Designing a minibinder against a DUF4440 domain-containing protein

How does a small protein grip a site made largely of loops, where greasy side chains mingle with polar groups and exposed backbone? It must cover the nonpolar surface while replacing the hydrogen bonds that polar atoms would otherwise make with water. The target posing this problem is a DUF4440 domain-containing protein from Actinomycetes, and the binder has 76 residues. All structures and binding outcomes here are computed, not measured.

Target sequence: MKMLDTLTEVLDAWKSAVDAHDPERVAEQFTEDAIFQGLHPYSVGRDGVAAYYGSQPRGMTADYRIVETRRLAEDVLLGHADVDFGFTDRPTLPVHLSVVVRRDGDRWLIAHYQVSRL

Starting binder: QFGFDYEAMSDKDFKLLVKSERKQNPRRKLSPEAKKVFAQIEKEEAKLPGASPEEKKKIKEKLADLFNEYYSYLPQ

The two are predicted to dock like this:
Amino acid sequence: MKMLDTLTEVLDAWKSAVDAHDPERVAEQFTEDAIFQGLHPYSVGRDGVAAYYGSQPRGMTADYRIVETRRLAEDVLLGHADVDFGFTDRPTLPVHLSVVVRRDGDRWLIAHYQVSRL
Amino acid sequence: QFGFDYEAMSDKDFKLLVKSERKQNPRRKLSPEAKKVFAQIEKEEAKLPGASPEEKKKIKEKLADLFNEYYSYLPQ
Repeated sequence: MKMLDTLTEVLDAWKSAVDAHDPERVAEQFTEDAIFQGLHPYSVGRDGVAAYYGSQPRGMTADYRIVETRRLAEDVLLGHADVDFGFTDRPTLPVHLSVVVRRDGDRWLIAHYQVSRL
Repeated sequence: QFGFDYEAMSDKDFKLLVKSERKQNPRRKLSPEAKKVFAQIEKEEAKLPGASPEEKKKIKEKLADLFNEYYSYLPQ
């Protein structure tokens, strides 16, 4: 299985939920014990992911481009992406995103999510 | 938070944020000041059920101020 296809599938599901302002569906793309660091203090678990995205302005969108991939283990991938968060009422916010995804049954889920500003 | 919009958050959004932060408290090693502010957040959030629309607006304004103060004590 190709790393890029796997990471794209996960990030597309994440993007779809972000664009829909569906924070519970965003959280479903993460493992139960995921470490999540947006631009707020980090959290552990799906509740923190949902709380973070639920607190973002409606109309926020995410556009990403994967720029680096690594296979860390058979069931663990790392992706590094450029992300533009778009808004209806303020400038686009460009960030760097690092994700670690882990296989969980038939799906791949985000186990670690780290954003930094340029 | 960039673009954090406390003013537009629903009752459900605030309830989830409080739940999430309560779960994180042991990991955050809160200062006495942060603990005091979080207790105020919990007390204020608990007023939302049954409040009138006008009162909810005031409660949410206070919650926004309290969360801003709380996060100002994090991290070290």

Residues belong to the binder unless marked as the target's. Initially, an N-terminal loop lays Phe2 and Phe4 on the target, the first helix runs past target Asp47 and Ala51, and Tyr71 and Leu74 meet target Pro41. Each variant is built on the current lead, beginning with this design.

1. Does the Phe2→Gly + Phe4→Val + Leu16→Phe variant hold the target more tightly? Result: Seemingly not; its predicted grip loosens greatly. Originally, Phe2 rests against target Leu39, Phe87 and Leu93, Phe4 against target His40 and Ser55, and Leu16 against target Asp47, Ala50 and Ala51. The variant cannot be placed reliably. Removing both loop rings plausibly costs buried surface, though the helix swap may contribute.

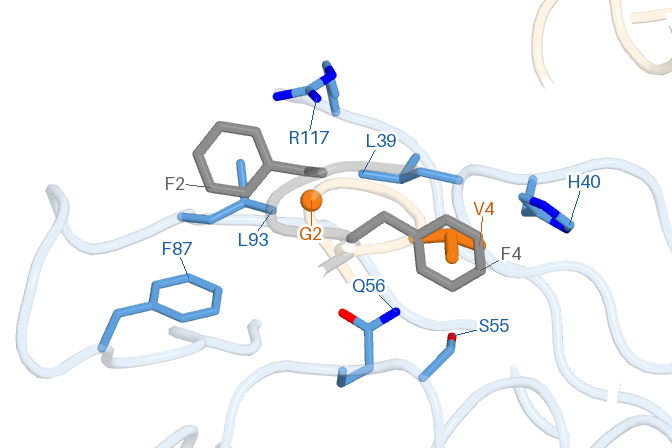
Phe2→Gly and Phe4→Val near target Leu39, His40 and Phe87, with old side chains gray, new ones orange and target residues blue. These views use one predicted model apiece and draw its polar contacts as dashes; the discussion ignores those that don't recur across predictions.

2. Can Gly3→Ile + Leu16→Ile out-bind the current lead? Result: No, it is predicted to fall short. Gly3 only grazes target Gln56, whereas Ile3 reaches the nonpolar target Phe87 and Leu93. However, Ile16 retains only target Ala51, neighbouring Leu17 and Ser20 lose their packing, and Lys19 loses its salt bridge to target Asp47. The β-branched isoleucine may suit this helix poorly.

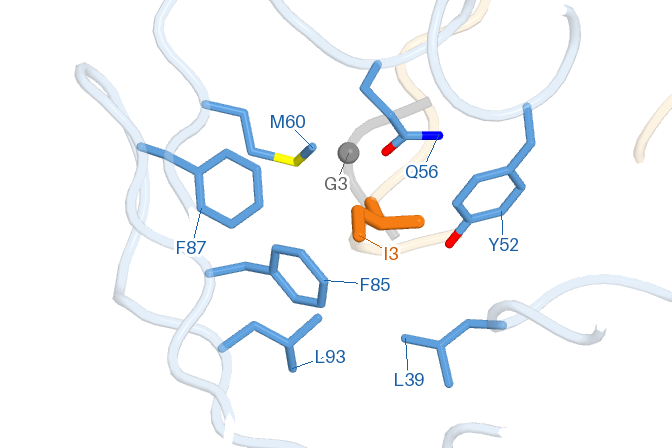
Gly3→Ile near target Gln56, Phe87 and Leu93.

3. Which better describes Asp5→Tyr + Lys19→Tyr + Arg28→Phe: a stronger binder than the current lead, or a weaker one? Result: A much weaker one, as modelled. In the lead, Asp5 and Arg28 hydrogen-bond to the backbone of target Ser55 and Tyr42 respectively, and Lys19 pairs with target Asp47. With aromatics replacing these charges, no dependable binding arrangement emerges.

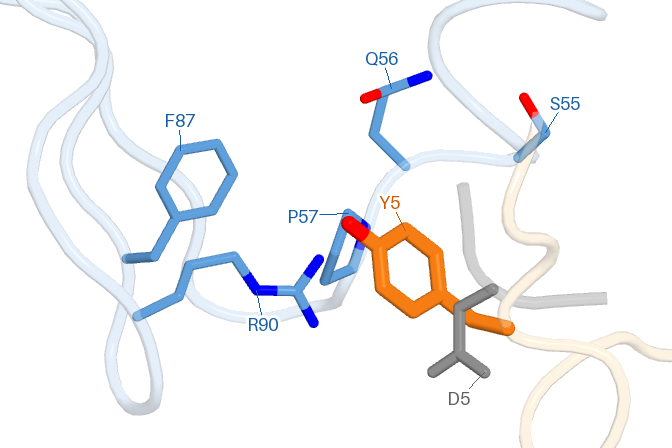
Asp5→Tyr, overlaid on the earlier pose, near target Ser55 and Pro57.

4. Would Leu17→Met + Lys19→Tyr be expected to raise or lower binding? Result: Neither; it likely stays about the same. On the first helix, Met17 only brushes target Ala51, where leucine sits snugly, and Tyr19 leans on target Asp47 in place of the salt bridge. That charge pair therefore seems dispensable here. The starting design remains the lead.

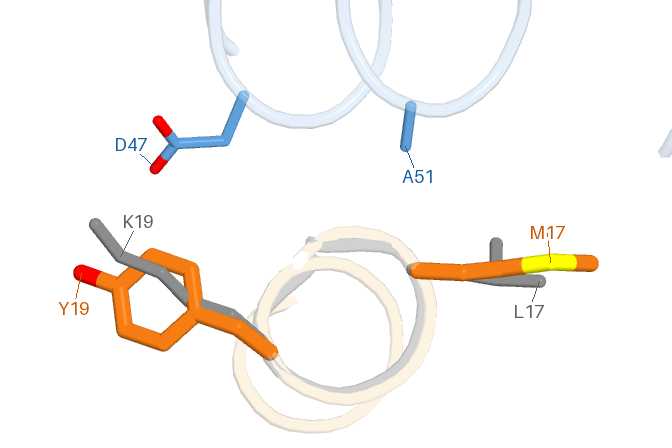
Leu17→Met and Lys19→Tyr beside target Asp47 and Ala51.

5. Does Gly3→Ala + Phe4→Leu + Arg27→Lys tighten the hold? Result: Seemingly not; the computed grip loosens. Ala3 adds a methyl near target Gln56, Leu4 removes the ring beside target His40, and Lys27 alters the side chain lying against target Val44. These swaps look conservative, yet the variant's placement is uncertain, hinting that shape matters beyond charge and greasiness.

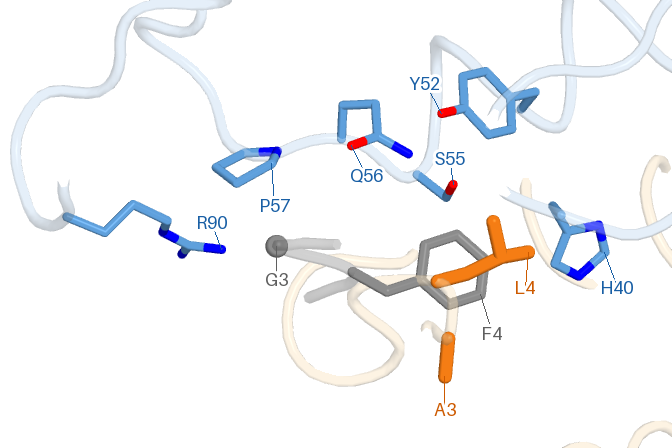
Gly3→Ala and Phe4→Leu near target His40, Ser55 and Gln56.

6. Can Phe4→Trp + Leu16→Phe out-bind the current lead? Result: No, it falls far short in the prediction. Both swaps enlarge side chains already touching the target, at its His40 and Ser55 and around its Ala51. Crowding is possible, but there is no trustworthy model of the complex to confirm it.

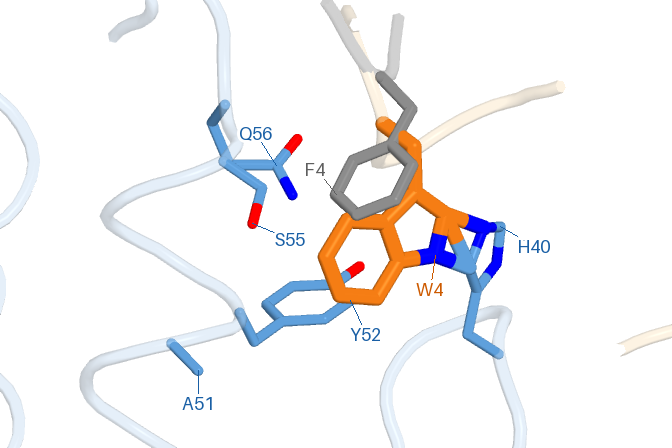
Phe4→Trp near target His40, Tyr52 and Ser55.

7. Is Gly3→Arg + Arg28→Gln + Tyr71→Phe a stronger binder than the current lead, or a weaker one? Result: A far weaker one, by prediction. A bulky cation replaces flexible Gly3, the side chain bonding to target Tyr42 becomes shorter and neutral, and the third-helix ring against target Pro41 loses its hydroxyl. The binder finds no convincing position, and the effects cannot be separated.

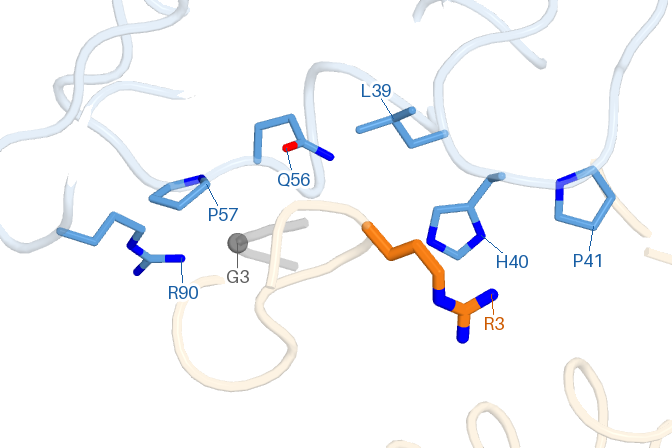
Gly3→Arg, overlaid on the earlier pose, near target Gln56 and Arg90.

8. Would Phe4→Tyr + Arg28→Ile + Tyr71→Asn be expected to raise or lower binding? Result: Lower it sharply, most likely. Tyr4 adds a hydroxyl near target His40, the Ile28 side chain cannot hydrogen-bond to target Tyr42, and Asn71 offers target Pro41 no ring. Any of these could explain why no clear docking emerges.

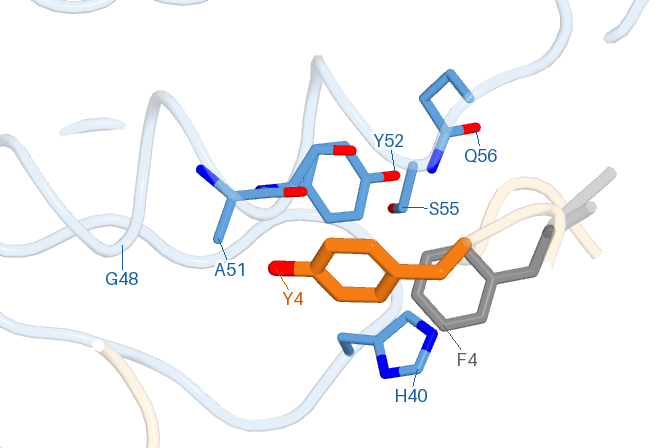
Phe4→Tyr, overlaid on the earlier pose, near target His40 and Tyr52.

9. Does Leu16→Ile + Lys23→Glu + Arg28→Ala hold on more tightly? Result: Seemingly not; its modelled grip loosens greatly. Ile16 reshapes the contact with target Ala51, Glu23 puts a negative charge where lysine skims target Asp47, and Ala28 lacks the reach to bond with target Tyr42. Repulsion and a lost hydrogen bond are reasonable suspects, although the bound geometry is unresolved.

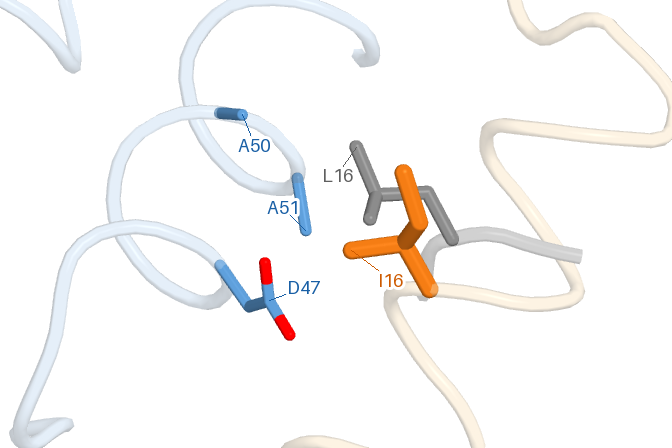
Leu16→Ile beside target Asp47, Ala50 and Ala51.

10. Can Gly3→Ile + Gln24→Asn + Leu74→Phe out-bind the current lead? Result: Yes, it is predicted to. The shorter Asn24 keeps its contact with target Ser43 and its bond to the backbone of target Val44. Phe74 presents target Pro41 with an aromatic ring, often a good partner for proline, while Ile3 has no steady partner. Phe4 gains target Gln56, and Lys23 and Arg27 gain hydrogen bonds to target Val44 and Tyr42 respectively, perhaps outweighing the contacts lost by Leu17, Lys19 and Ser20. All three swaps carry forward.

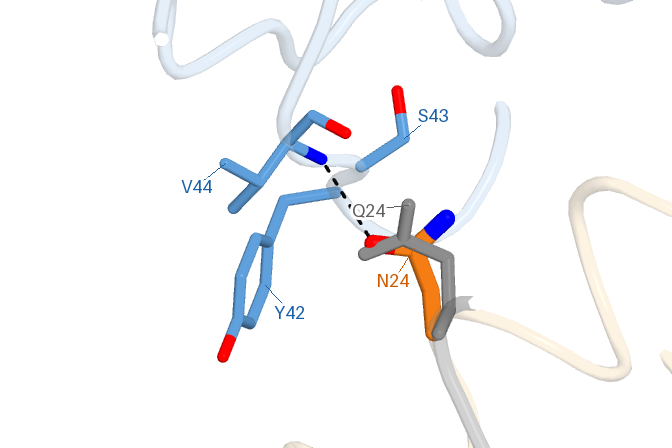
Gln24→Asn beside target Tyr42, Ser43 and Val44.

11. Which better describes Ala8→Gly + Tyr71→Phe: stronger than the current lead, or weaker? Result: Stronger, as computed. Phe71 gives up tyrosine's hydrogen bond to target His40 but still lies against target His40 and Pro41. Loop position 8 makes no lasting contact before or after, so the contacts do not explain the gain. Both swaps are kept.

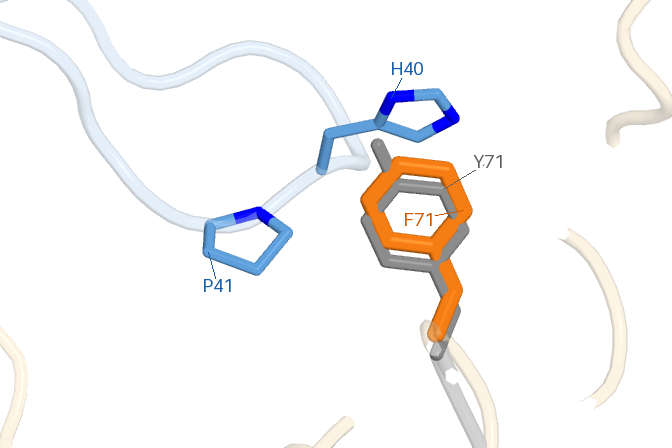
Tyr71→Phe beside target His40 and Pro41.

12. Would Phe4→Thr + Ser20→Ile + Phe71→Leu be expected to raise or lower binding? Result: Lower it greatly, most likely. The lead's Phe4 nestles among target His40, Tyr52, Ser55 and Gln56, and Phe71 also meets target His40. Both rings disappear, while Ile20 adds bulk near target Gly48. Lost packing or crowding could account for the lack of a reliable fit.

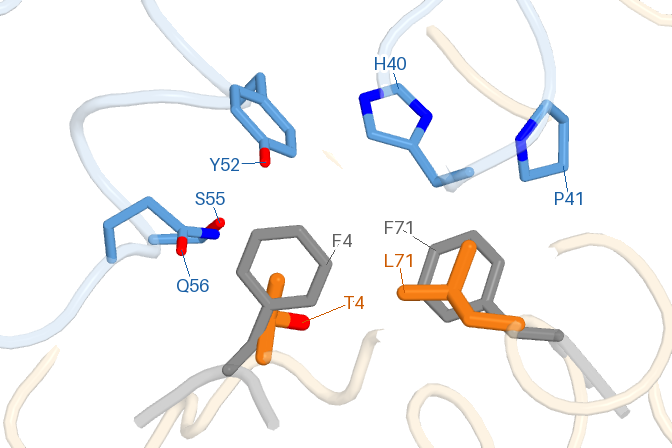
Phe4→Thr and Phe71→Leu near target His40, Pro41 and Tyr52.

13. Does Phe2→Asp + Glu7→Leu + Phe71→Tyr hold the target more tightly? Result: Seemingly yes; the predicted grip tightens. Position 2 leaves target Leu39 and Leu93 to hydrogen-bond with target His40, and Ile3 now settles against target Gln56 and Phe87. The loop appears to divide the work anew, with isoleucine taking the nonpolar role. Leu7 has no stable contact, and Tyr71 preserves the ring's packing. This variant becomes the lead.

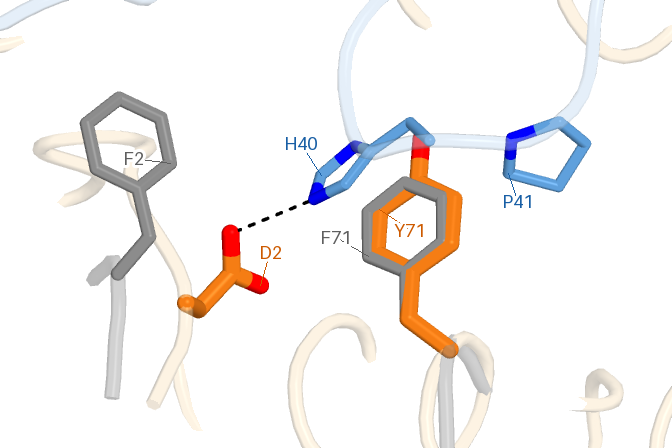
Phe2→Asp and Phe71→Tyr near target His40 and Pro41, with the old binder overlaid on the new pose.

14. Can Asp2→Ile + Asp5→Leu + Arg27→Glu out-bind the current lead? Result: No, it is computed to fall far short. Ile2 cannot reproduce aspartate's bond to target His40, Leu5 may disturb the loop's backbone pairing with target Ser55, and Glu27 reverses the charge beside target Val44. With no settled complex, these explanations remain tentative.

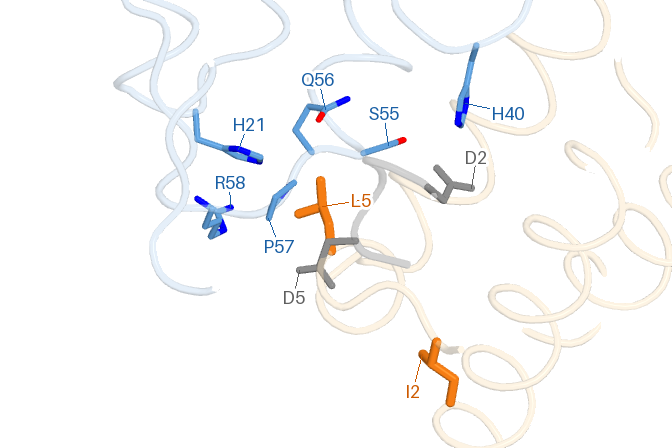
Asp2→Ile and Asp5→Leu, overlaid on the earlier pose, near target His40, Ser55 and Pro57.

15. Is Asp2→Phe + Ile3→Gly + Phe74→Leu a stronger binder than the current lead, or a weaker one? Result: A much weaker one, in the model. Phe2 reaches target Leu39, Tyr52, Gln56 and Leu93 but forfeits the bond to target His40. Gly3 loses isoleucine's packing and its backbone bond to target Arg90. Leu74 still meets target Pro41 and Leu16 gains contacts, yet Arg27 and Arg28 lose bonds to target Tyr42 and Pro41. The added packing apparently cannot repay these losses.

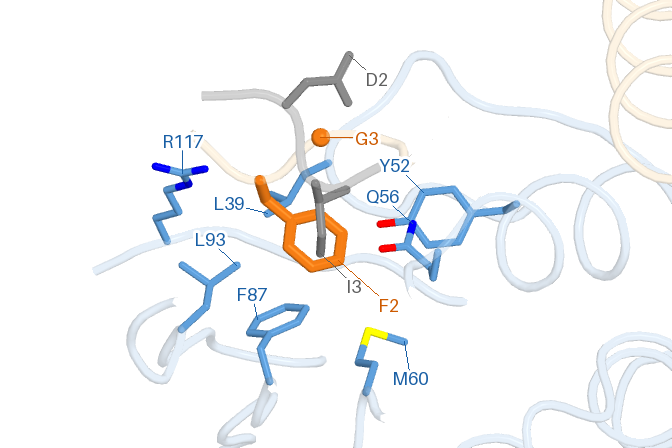
Asp2→Phe and Ile3→Gly near target Leu39, Gln56, Phe87 and Leu93.

16. Would Asp13→Ile + Asn24→Gln be expected to raise or lower binding? Result: Lower it steeply, most likely. Ile13 covers target Ala51 and Gly54, where aspartate makes little contact, and Gln24 keeps the bond to target Val44. Leu16 and Leu17 regain packing, and Lys19 replaces Lys23 as the partner of target Asp47, but Ile3 loses target Phe87 and Arg90. Engaging this part of the helix may shift the binder at the loop's expense.

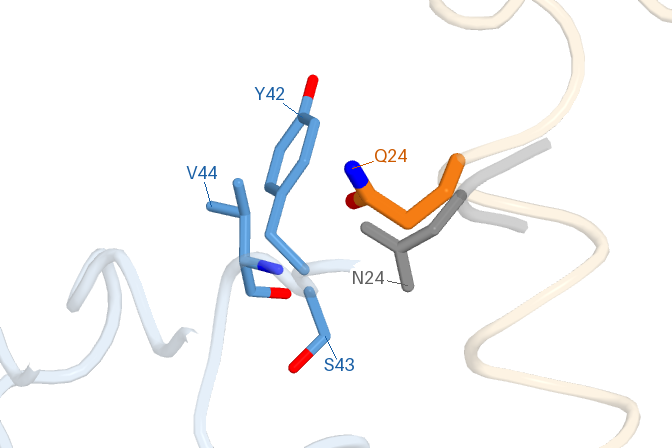
Asn24→Gln beside target Tyr42, Ser43 and Val44.

17. Does Ser20→Glu + Arg27→Val + Phe74→Val tighten the hold? Result: Seemingly not; the predicted grip is far looser. Glu20 brings a like charge near target Asp47, and the valines offer less reach toward target Val44 and Pro41. Either repulsion or thinner packing could be why the binder has no well-defined position.

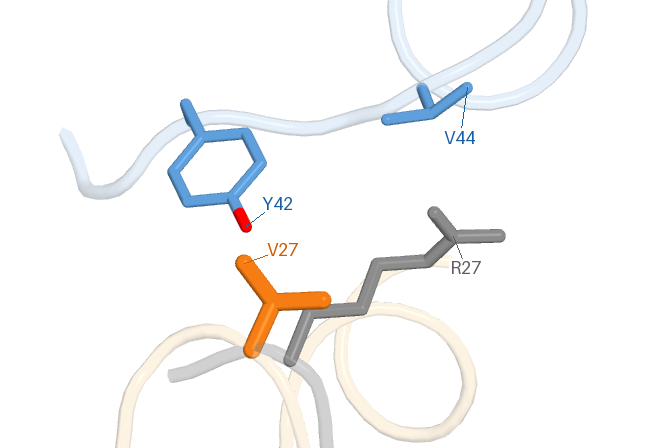
Arg27→Val, overlaid on the earlier pose, near target Tyr42 and Val44.

18. Can Tyr6→Ser + Arg27→Phe out-bind the current lead? Result: No, its modelled binding falls far short. Phe27 keeps the backbone bond to target Tyr42 but leaves target Val44, and Ser6 loses a glancing contact with target His40. Despite gains at Leu17 and Tyr71, Asp2 and Ile3 lose their hydrogen bonds and Phe4 loses target Tyr52. Tyr6 may help shape the loop, though its effect is not isolated.

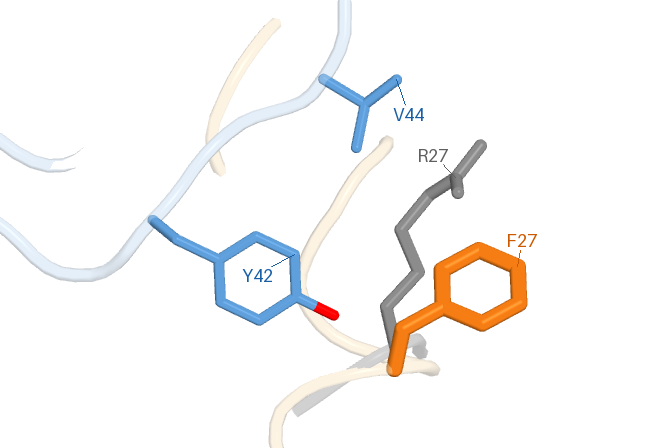
Arg27→Phe beside target Tyr42 and Val44.

19. Which better describes Asp2→Ser + Leu17→Phe + Arg28→Glu: stronger than the current lead, or weaker? Result: Far weaker, by prediction. Arg28 lies along target Pro41 and Tyr42 and bonds to their backbone, a donor role that glutamate is unlikely to fill. Shortening the partner of target His40 and enlarging Leu17 near target Ala51 may also matter. No credible docking emerges, and the lead stands.

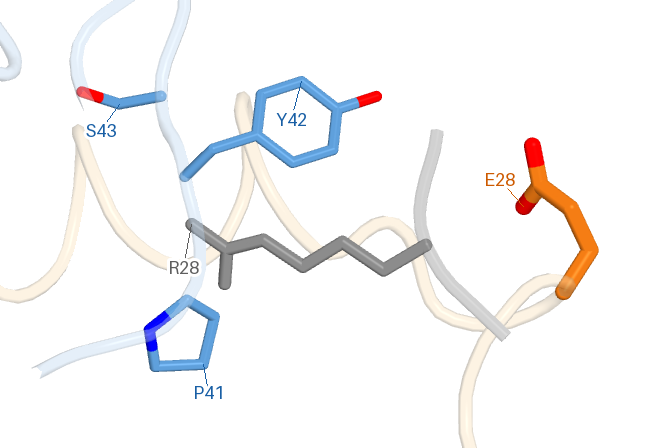
Arg28→Glu, overlaid on the earlier pose, near target Pro41, Tyr42 and Ser43.

The best design overall is variant 13, predicted to bind far better than the start. Its net changes are Phe2→Asp + Gly3→Ile + Glu7→Leu + Ala8→Gly + Gln24→Asn + Leu74→Phe.

Final binder: QDIFDYLGMSDKDFKLLVKSERKNNPRRKLSPEAKKVFAQIEKEEAKLPGASPEEKKKIKEKLADLFNEYYSYFPQ

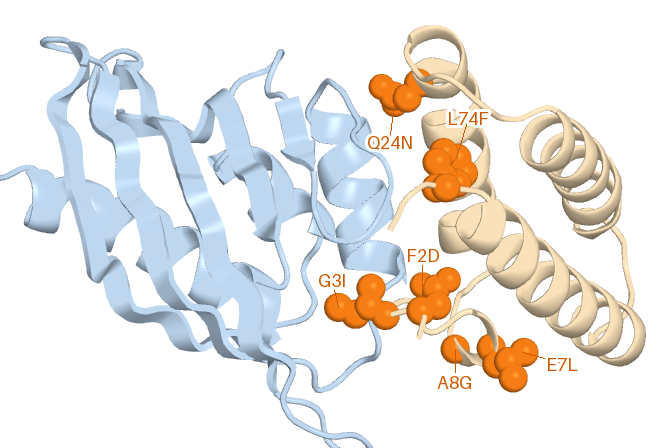
The final complex, with the target pale blue, the binder pale orange and side chains that differ from the start as orange spheres.

What does this target want from a binder? The predictions favor close engagement of the target loop from Leu39 to Val44. Asn24, Arg27 and Arg28 supply hydrogen bonds along it, Asp2 bonds to target His40, and aromatic rings at 71 (tyrosine or phenylalanine) and 74 cover target Pro41. They also favor a nonpolar Ile3 against target Leu39 and Phe87, Phe4 between target His40 and Tyr52, and backbone pairing of Asp5 with target Ser55. Lys12 and Lys23 complement target Glu24 and Asp47.

The predictions disfavor replacing Phe4, Asp5, Arg27 or Arg28: every variant that does so fares worse, although always alongside other swaps. They also caution against gaining contacts around target Ala51 at the expense of the binder's N-terminal loop, and against placing acidic side chains near target Asp47.